Shaping an antibody interface against a putative redox protein

The target is a putative redox protein from Alphaproteobacteria, annotated as a regulator of disulfide bond formation, and the binder is an antibody Fv. All structures and binding effects here are predictions, not measurements, and may be mistaken.

Target sequence: MSDGDTLDLRGLKCPLPVLRLRKHLRDLASGAKIRIETTDPLAVIDIPHFCQEAGHPLISNEAVDGGHAFVIEKA

Starting design: VH: QVQLVQSGAEVKKPGSSVKVSCKASGGTFSFFYYHWVRQAPGQGLEWMGEIMTLGGSTDYNQRFKGRVTITADESTSTAYMELSSLRSEDTAVYYCARLYTFEGRSDSGIWGQGTLVTVSS VL: DIVMTQTPLSLSVTPGQPASISCRSSQSVEDDDGFILLHWYLQKPGQSPQLLIYEASNRFSGVPDRFSGSGSGTDFTLKISRVEAEDVGVYYCMQRLYEPYTFGQGTKLEIK

Structure prediction before any mutation:
């Protein structure tokens, strides 16, 4: 998987996970997918909210050990 | 439209404890960091710690190590800060706050009205 | 702890004139990706603090456009293009990149 496929955001607190996701998505082509991993409990609110506001489909939100993993598609 | 409503002023003796409440009213309580910030008379702002309501994880300013406990009760939409072993220099206004969020969302950046705690013999 | 140093500690401004407040941090409050977790608050007399500027330069909702923030790294500035009577109070910068989160000592703005 390329750098655009996975982004490790574990250990980061709000607002950094969303800010870094937004920055990374700007560099992706439309239709590309990225998997992110978070540990901040607020990410389960902030990531879906950002995706909805920015129009990026949230493909999955999965509880994983120590946090959550999300898959987002660049619109 | 959410408001953070704090408990009333308290007068305490040295060596005792105080527990200040902070109720989220007219809006959502859950899924925010609630911070506690104090301000001694005529002084600036001092961050004491925070709690994330989901899961109850806390972080504290080590200056208050062992004396501050921050909790949250989802069922009453209320955060609490308890400060033990009070000293006269703990006399201050204690604020709860949702200090900020990304992109300046209007449902963050909200402060309670403050609670004066006076510690005197 | 990151020390936040504000200058001046107080200022008196004729209404309609500009004001400028400096905030300097003892180390960078900019993360590795260039995100700046530096905020400005106003505490009006008898009130709780209110957010003015977030992430160094973004005005919070409802904040007049006469307020602006700038800076990076360790040096930050809050400017008021035309001071009004309602702007009186104490201004604080605050960093939220490294725990414990810290505030500047405050800058009191008065009308003369």
């Amino acid at each position: 998987m390329s750098d655009g496929d996975t982004l490790d955001l574990r250990g980061l607190k709000c607002p950094l996970p969303v800010l870094r996701l937004r920055k990374h998505l700007r560099d992706l082509a439309s239709g590309a997918k990225i998997r992110i991993e978070t540990t901040d409990p607020l990410a389960v609110i902030d990531i879906p909210h950002f995706c909805q506001e920015a129009g990026h489909p949230l493909i999955s939100n999965e509880a994983v050990d120590g946090g959550h993993a999300f898959v987002i598609e660049k619109a | 439209q959410v408001q953070l409503v704090q408990s009333g002023a308290e007068v305490k003796k040295p060596g005792s404890s105080v527990k200040v409440s902070c109720k989220a009213s007219g809006g959502t309580f859950s899924f925010f960091y609630y911070h506690w910030v104090r301000q001694a008379p005529g002084q600036g702002l001092e961050w004491m710690g925070e709690i994330m309501t989901l899961g109850g994880s806390t972080d504290y300013n080590q200056r208050f190590k062992g004396r501050v406990t921050i909790t949250a009760d989802e069922s009453t939409s209320t955060a609490y800060m308890e400060l033990s072993s009070l000293r006269s220099e703990d006399t201050a206004v204690y604020y709860c706050a949702r200090l900020y969020t990304f992109e300046g969302r209007s449902d963050s950046g909200i402060w309670g009205q403050g609670t004066l705690v006076t510690v005197s013999s | 702890d990151i020390v936040m140093t504000q200058t001046p500690l107080s200022l008196s401004v004729t209404p309609g004139q500009p004001a400028s407040i400096s905030c300097r941090s003892s180390q960078s409050v900019e993360d590795d990706d260039g995100f700046i977790l530096l905020h400005w608050y106003l505490q009006k007399p008898g009130q709780s603090p209110q957010l003015l500027i977030y992430e160094a330069s973004n005005r919070f909702s409802g904040v007049p456009d006469r307020f602006s923030g700038s800076g990076s790294g360790t040096d930050f500035t809050l400017k008021i293009s035309r001071v009004e009577a309602e702007d009186v109070g104490v201004y604080y910068c605050m960093q939220r990149l490294y725990e414990p989160y810290t505030f500047g000592q405050g800058t009191k703005l008065e009308i003369k």

Binder residues carry H: for the heavy chain or L: for the light, and target residues have no prefix. Numbering is sequential along each chain rather than by an antibody scheme.

In the starting model, H:E50, H:D59 and L:E99 form salt bridges with the target's loop residue K13. CDR-L1 lies along the helix from P15 to K23, with L:D31 and L:D33 pairing with R20. CDR-H1 and CDR-H2 cover D40, P41, L42 and I45, while CDR-H3 reaches P15, V18, R22, D46 and H49. Each mutant is made from, and compared with, the best so far, called the working design.

1. L:R96->E leaves predicted affinity about the same. The CDR-L3 arginine hydrogen-bonds to the backbone of C14, whereas glutamate finds no lasting partner. Either that bond is dispensable or new packing elsewhere, on L16, L19 and H49, compensates. The start remains the working design.

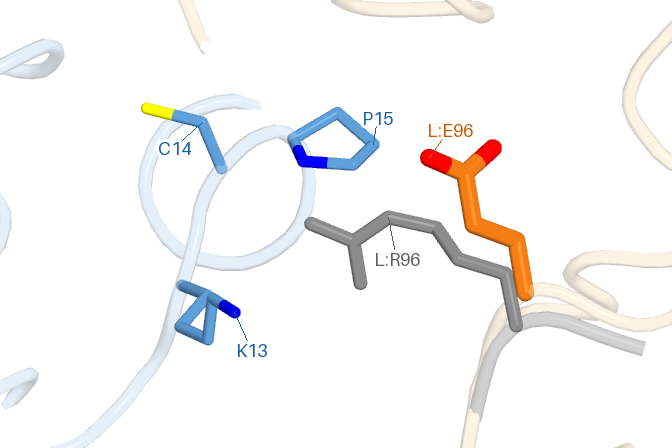
L:R96->E beside K13, C14 and P15, with the old side chain gray, the new one orange and target residues blue. Here and below, any dashes link polar atoms that lie close in one sampled model; a bond that most other predictions lack is treated as absent in the text.

2. With H:R105->Y, the modelled interface holds level. This CDR-H3 position trades a salt bridge with D46 for packing against H49, and H:Y33 stops packing against D40. An aromatic contact can apparently stand in for the charge pair, but offers no advantage.

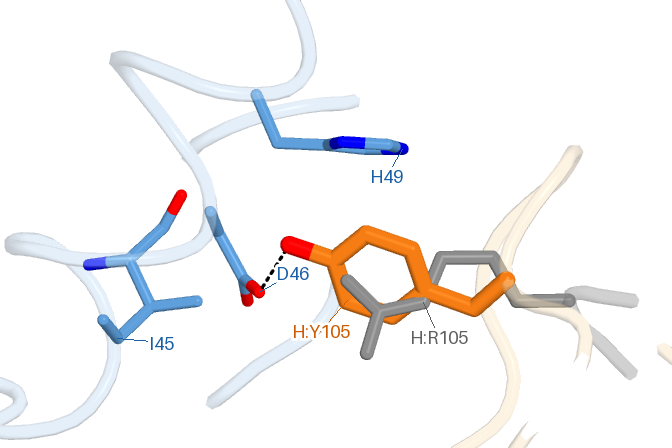
H:R105->Y with target residues I45, D46 and H49.

3. H:F102->D makes little difference to predicted affinity. The CDR-H3 ring rests against V18, D46 and H49, while aspartate gives up that packing and brings a negative charge near D46. Both changes would normally be unfavorable, so the contacts do not explain the tolerance.

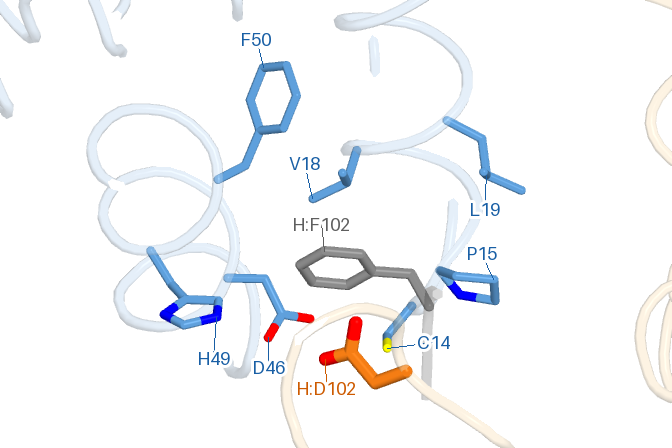
H:F102->D among target residues including V18, D46, H49 and F50.

4. The pair H:Y100->M/H:F102->V also keeps predicted affinity steady. Methionine loses the tyrosine's contact with P15, but valine lies against C14, P15 and D46, leaving V18 and H49. Coverage of P15 passes between CDR-H3 residues, which may be why the changes balance.

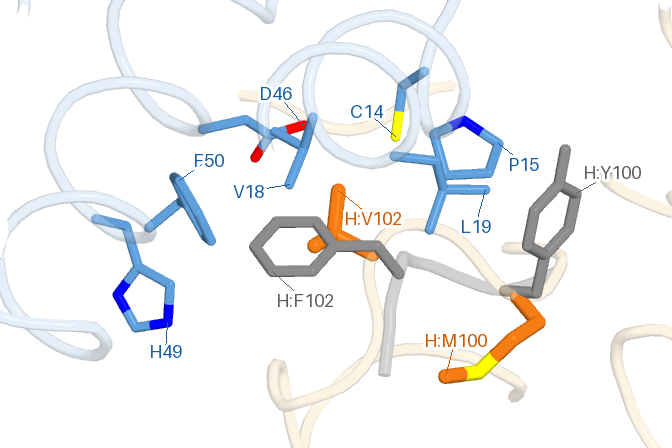
H:Y100->M/H:F102->V near C14, P15, V18, D46 and H49.

5. For L:D31->E, the modelled interface is neither better nor worse. The longer CDR-L1 acid keeps the salt bridge to R20 and reaches L16. Elsewhere, H:Y33 and H:T101 settle against C14, perhaps offsetting the loss of H:E103's bridge to R22 and L:R96's hydrogen bond.

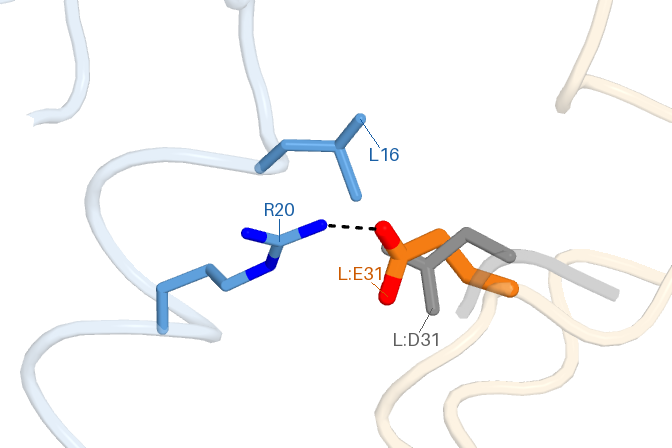
L:D31->E beside target residues L16 and R20.

6. Predicted affinity decreases with H:F31->I/H:Y33->F. In the working design, these CDR-H1 residues contact I45 and D40 respectively. The mutant cannot be placed reliably, so its contacts are unknown. Removing the tyrosine hydroxyl plausibly costs the hydrogen bond to D40, although either mutation could be responsible.

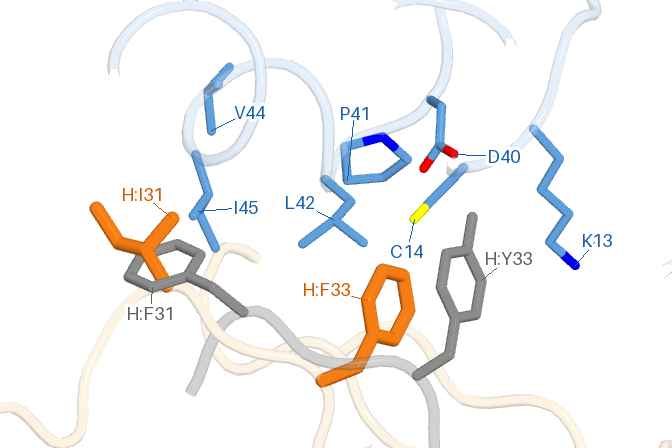
H:F31->I/H:Y33->F near D40, P41, L42 and I45.

7. L:D32->W/L:R96->V produces no clear shift in predicted affinity. Tryptophan lies against R20, which the aspartate only grazes, and L:D33 gains packing and a salt bridge with K23. Valine gives up the hydrogen bond to C14, a loss again tolerated. The working design is still the start.

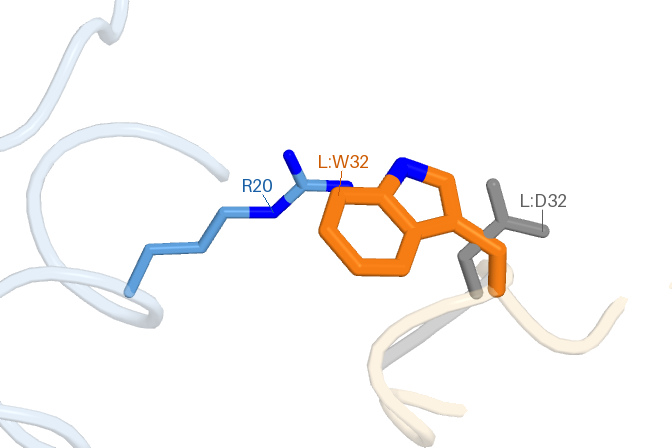
L:D32->W next to the target's R20.

8. The modelled interface improves with H:Y33->R. A hydrogen bond to D40 becomes a salt bridge. The arginine also approaches the positive K13, but the binder acids around that lysine may soften the repulsion. H:T101 meets C14, L:E55 meets L19 and H:G104 makes a backbone hydrogen bond to H49, while H:E103's bridge to R22 and L:R96's bond to C14 disappear. This mutant becomes the working design.

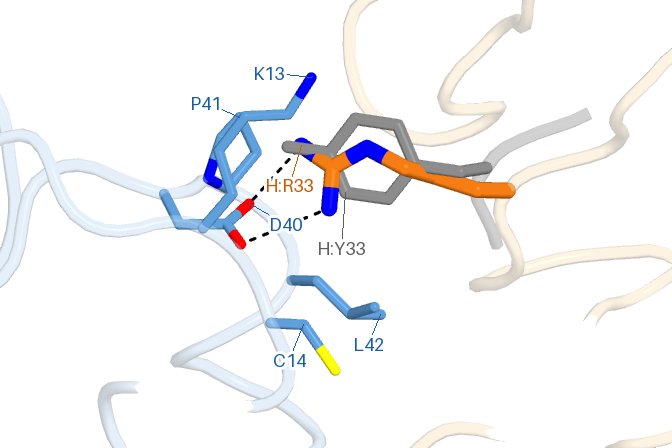
H:Y33->R with K13, C14, D40, P41 and L42.

9. H:F31->N/L:F35->P increases predicted affinity. Asparagine still rests on I45, while proline keeps L19 but gives up the ring's contacts with R20 and K23. L:E55 now forms a salt bridge with R22, L:D31 meets L16 and H:R33 lies against K13, though some contacts with P41, C14 and K23 lapse elsewhere. Less bulk may let the light chain settle more favorably, but neither mutation is tested alone. Both are carried forward.

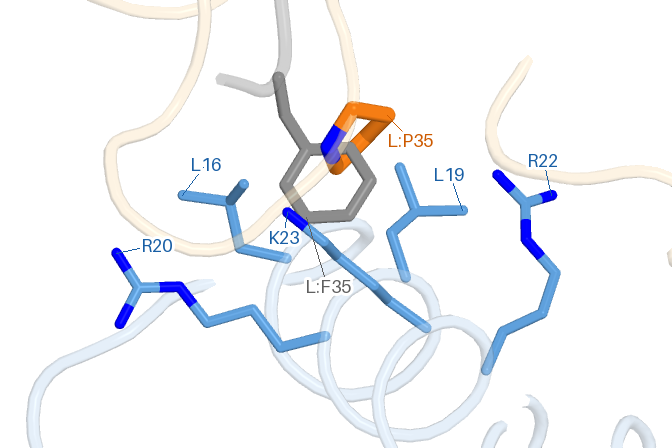
L:F35->P facing L16, L19, R20, R22 and K23.

10. With H:F32->P/L:D31->E, the modelled interface deteriorates sharply. Beforehand, H:F32 only brushes L42, and L:D31 contacts L16 and pairs with R20. Afterwards, no dependable binding arrangement emerges. Since the glutamate is tolerated in mutant 5, albeit on an earlier background, suspicion falls on the proline, which could distort CDR-H1.

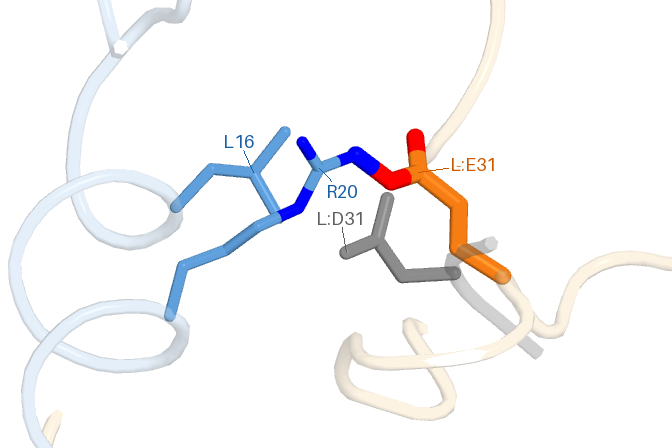
L:D31->E shown with L16 and R20 of the target.

11. Predicted affinity decreases steeply for H:F32->L/L:L97->Q, and the mutant's position on the target is uncertain. A polar amide replaces the CDR-L3 leucine that rests on L16, probably a poor match for that hydrophobic partner. H:F32 hardly reaches L42 but may support its own loop. The two effects cannot be separated.

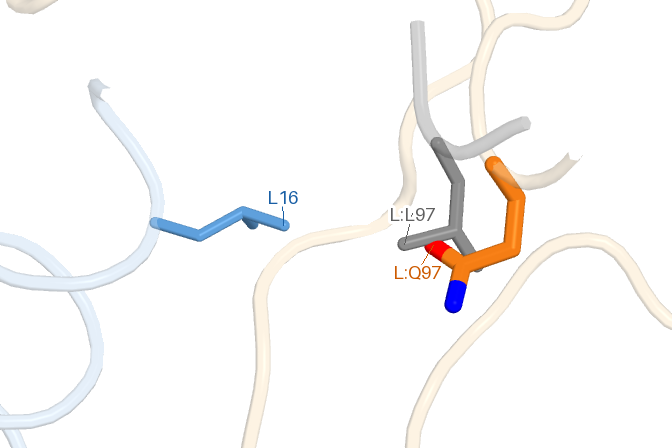
L:L97->Q beside the target's L16.

12. H:R33->F/H:G104->H causes a large decrease in predicted affinity, with no trustworthy placement from which to read new contacts. Phenylalanine cannot replace the arginine's salt bridge to D40. The glycine only skims E53, yet histidine there might crowd CDR-H3 or restrict its backbone.

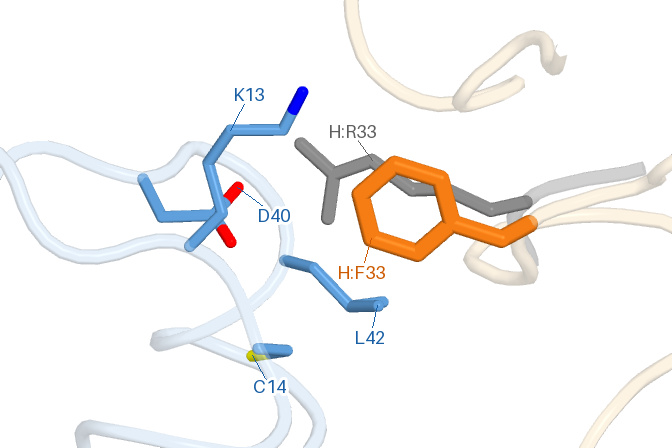
H:R33->F, overlaid on the working design's pose, with K13, C14, D40 and L42.

13. The modelled interface deteriorates with H:N31->L/H:F102->M. Leucine retains the contact with I45. Methionine keeps V18 and picks up P15 but loses the ring's contacts with D46 and F50, while H:T101 gains C14. Lost aromatic packing is a tempting explanation, but mutants 3 and 4 tolerate removing this ring, so the changed background or the leucine may matter.

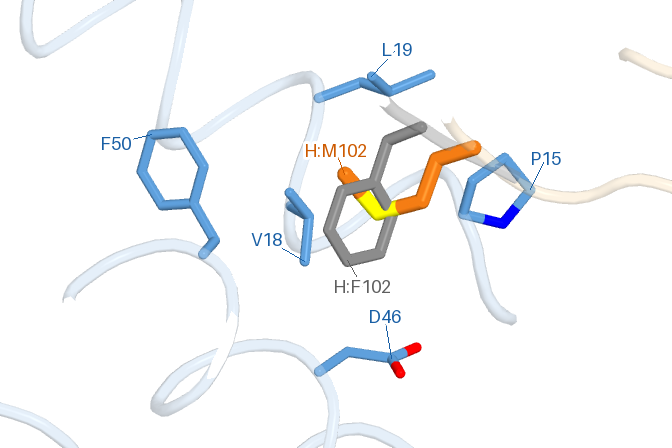
H:F102->M among P15, V18, L19, D46 and F50.

14. For H:R33->Y/H:F102->K, predicted affinity decreases greatly, and the complex cannot be modelled with confidence. Tyrosine removes the charge that pairs with D40, reversing the favorable mutation of mutant 8. Lysine may add to the cost by placing a charge where the ring meets V18 and F50, although aspartate is tolerated there in the starting design.

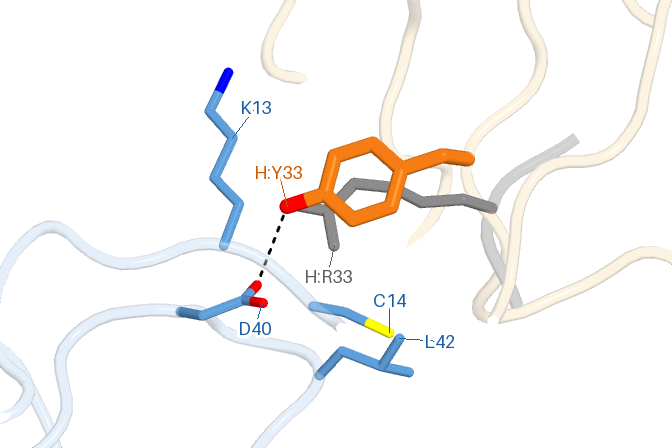
H:R33->Y near K13, C14, D40 and L42.

15. L:E55->Q decreases predicted affinity. The CDR-L2 glutamate forms a salt bridge with R22, whereas glutamine merely grazes L19. H:F102 also loses D46, and added packing by H:M52 and H:Y100 does not make up the difference. Because this single mutation removes charge while nearly preserving shape, it suggests that the pairing with R22 matters.

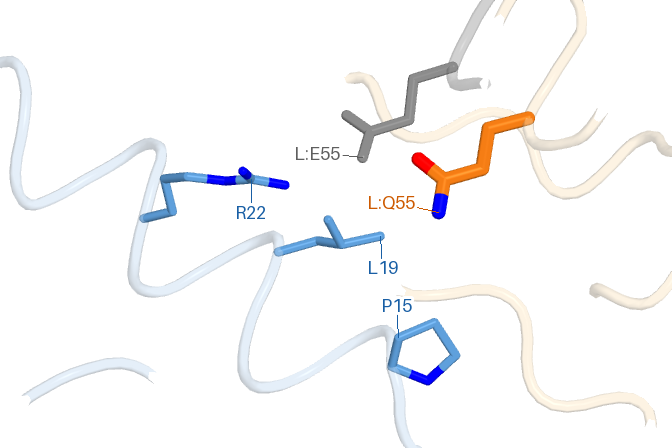
L:E55->Q with target residues P15, L19 and R22.

16. Under H:R105->E/L:P35->F, the modelled interface deteriorates. Glutamate loses the bridge to D46, which may now repel it, and scarcely reaches H49. The restored phenylalanine regains R20 and K23, but L:E55 parts from R22, and L:D31 and L:L97 leave L16. Either mutation may contribute, and a residue's own gains must be weighed against its neighbors' losses.

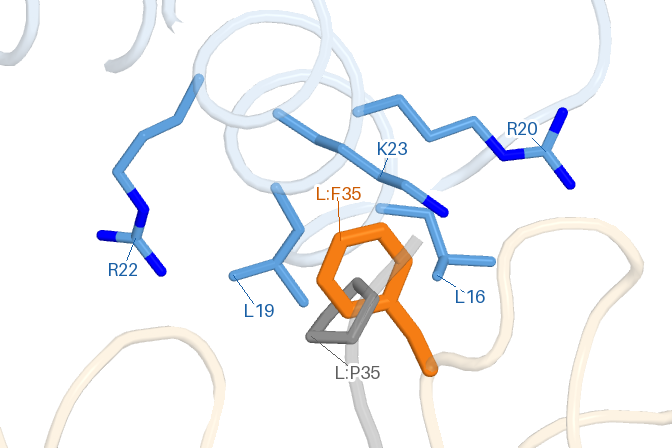
L:P35->F facing L16, L19, R20, R22 and K23.

17. Predicted affinity increases with H:G55->D/L:L37->M. In CDR-H2, aspartate rests against P41 where glycine makes no lasting contact, and neighboring H:L54 gains L42. In CDR-L1, the longer, flexible methionine keeps L16 and extends to L19. Fuller coverage of these hydrophobic patches is a plausible reason, though each mutation's share is unknown. Both enter the working design.

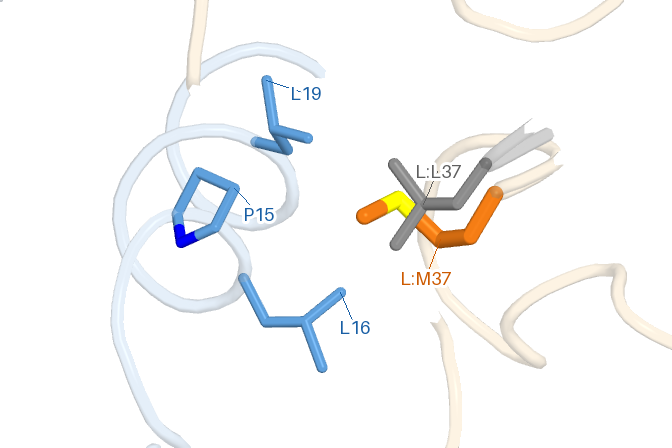
L:L37->M beside P15, L16 and L19.

18. H:T101->M/L:R96->F makes the modelled interface deteriorate severely. Threonine sits against P15, but methionine only brushes it. Phenylalanine likewise grazes P15, where arginine skims C14 and P15. H:Y100 gains P15 and D46, including a hydrogen bond to the latter, while H:F102 loses D46 and L:D31 loses L16. The new side chains may fit poorly around P15, but these modest shifts do not explain so large an effect.

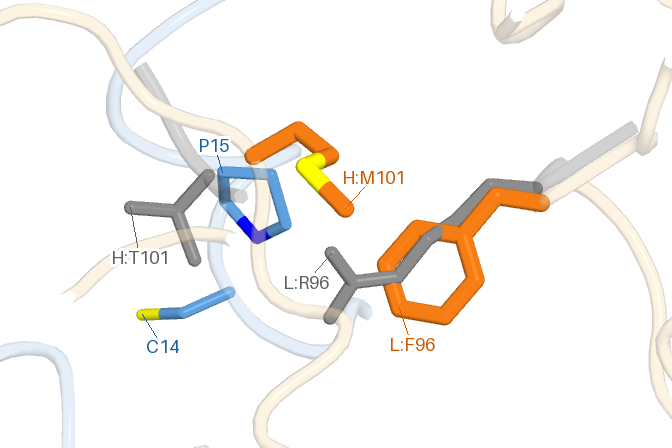
H:T101->M/L:R96->F with C14 and P15.

The best design overall is mutant 17, which carries H:F31->N/H:Y33->R/H:G55->D/L:F35->P/L:L37->M. Its predicted affinity is far higher than the start's, and its interface is modelled with moderate confidence.

Final design: VH: QVQLVQSGAEVKKPGSSVKVSCKASGGTFSNFRYHWVRQAPGQGLEWMGEIMTLDGSTDYNQRFKGRVTITADESTSTAYMELSSLRSEDTAVYYCARLYTFEGRSDSGIWGQGTLVTVSS VL: DIVMTQTPLSLSVTPGQPASISCRSSQSVEDDDGPIMLHWYLQKPGQSPQLLIYEASNRFSGVPDRFSGSGSGTDFTLKISRVEAEDVGVYYCMQRLYEPYTFGQGTKLEIK

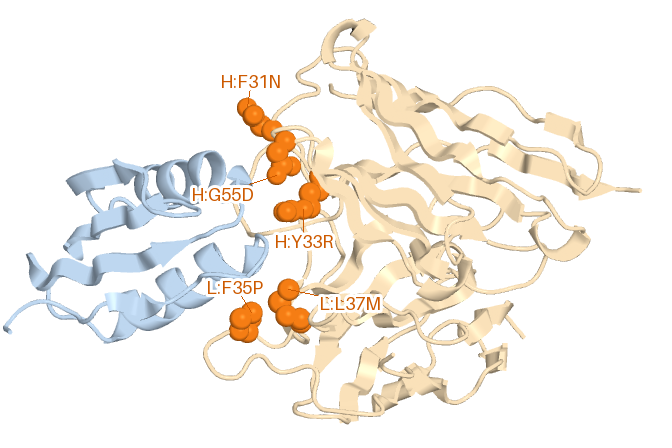
The whole final complex, with the target pale blue, the binder pale orange and side chains that differ from the start as orange spheres.

Against this target, the predictions favor complementary charges around hydrophobic packing. The clearest evidence, from single mutations, supports arginine at H:33 facing D40 and glutamate at L:55 facing R22. The acids H:E50, H:D59 and L:E99 surround K13, though none is varied, and R20 accepts either aspartate or glutamate at L:31 on the starting background.

For L16 and L19, the models favor compact proline at L:35, methionine at L:37 and leucine at L:97. H:M52, H:L54 and H:D55 cover P41 and L42, H:N31 meets I45, and H:T101 fits against P15. Where tested, these preferences come from paired mutations and are less certain. H:F102 and H:R105 cover the area around D46 and H49, but both tolerate some replacement in the starting design.

The predictions argue against removing the charge at H:33 or L:55. More tentatively, they disfavor replacing H:F32, adding bulk at H:101, H:104 or L:35, making L:97 polar, or placing an acid at H:105 near D46.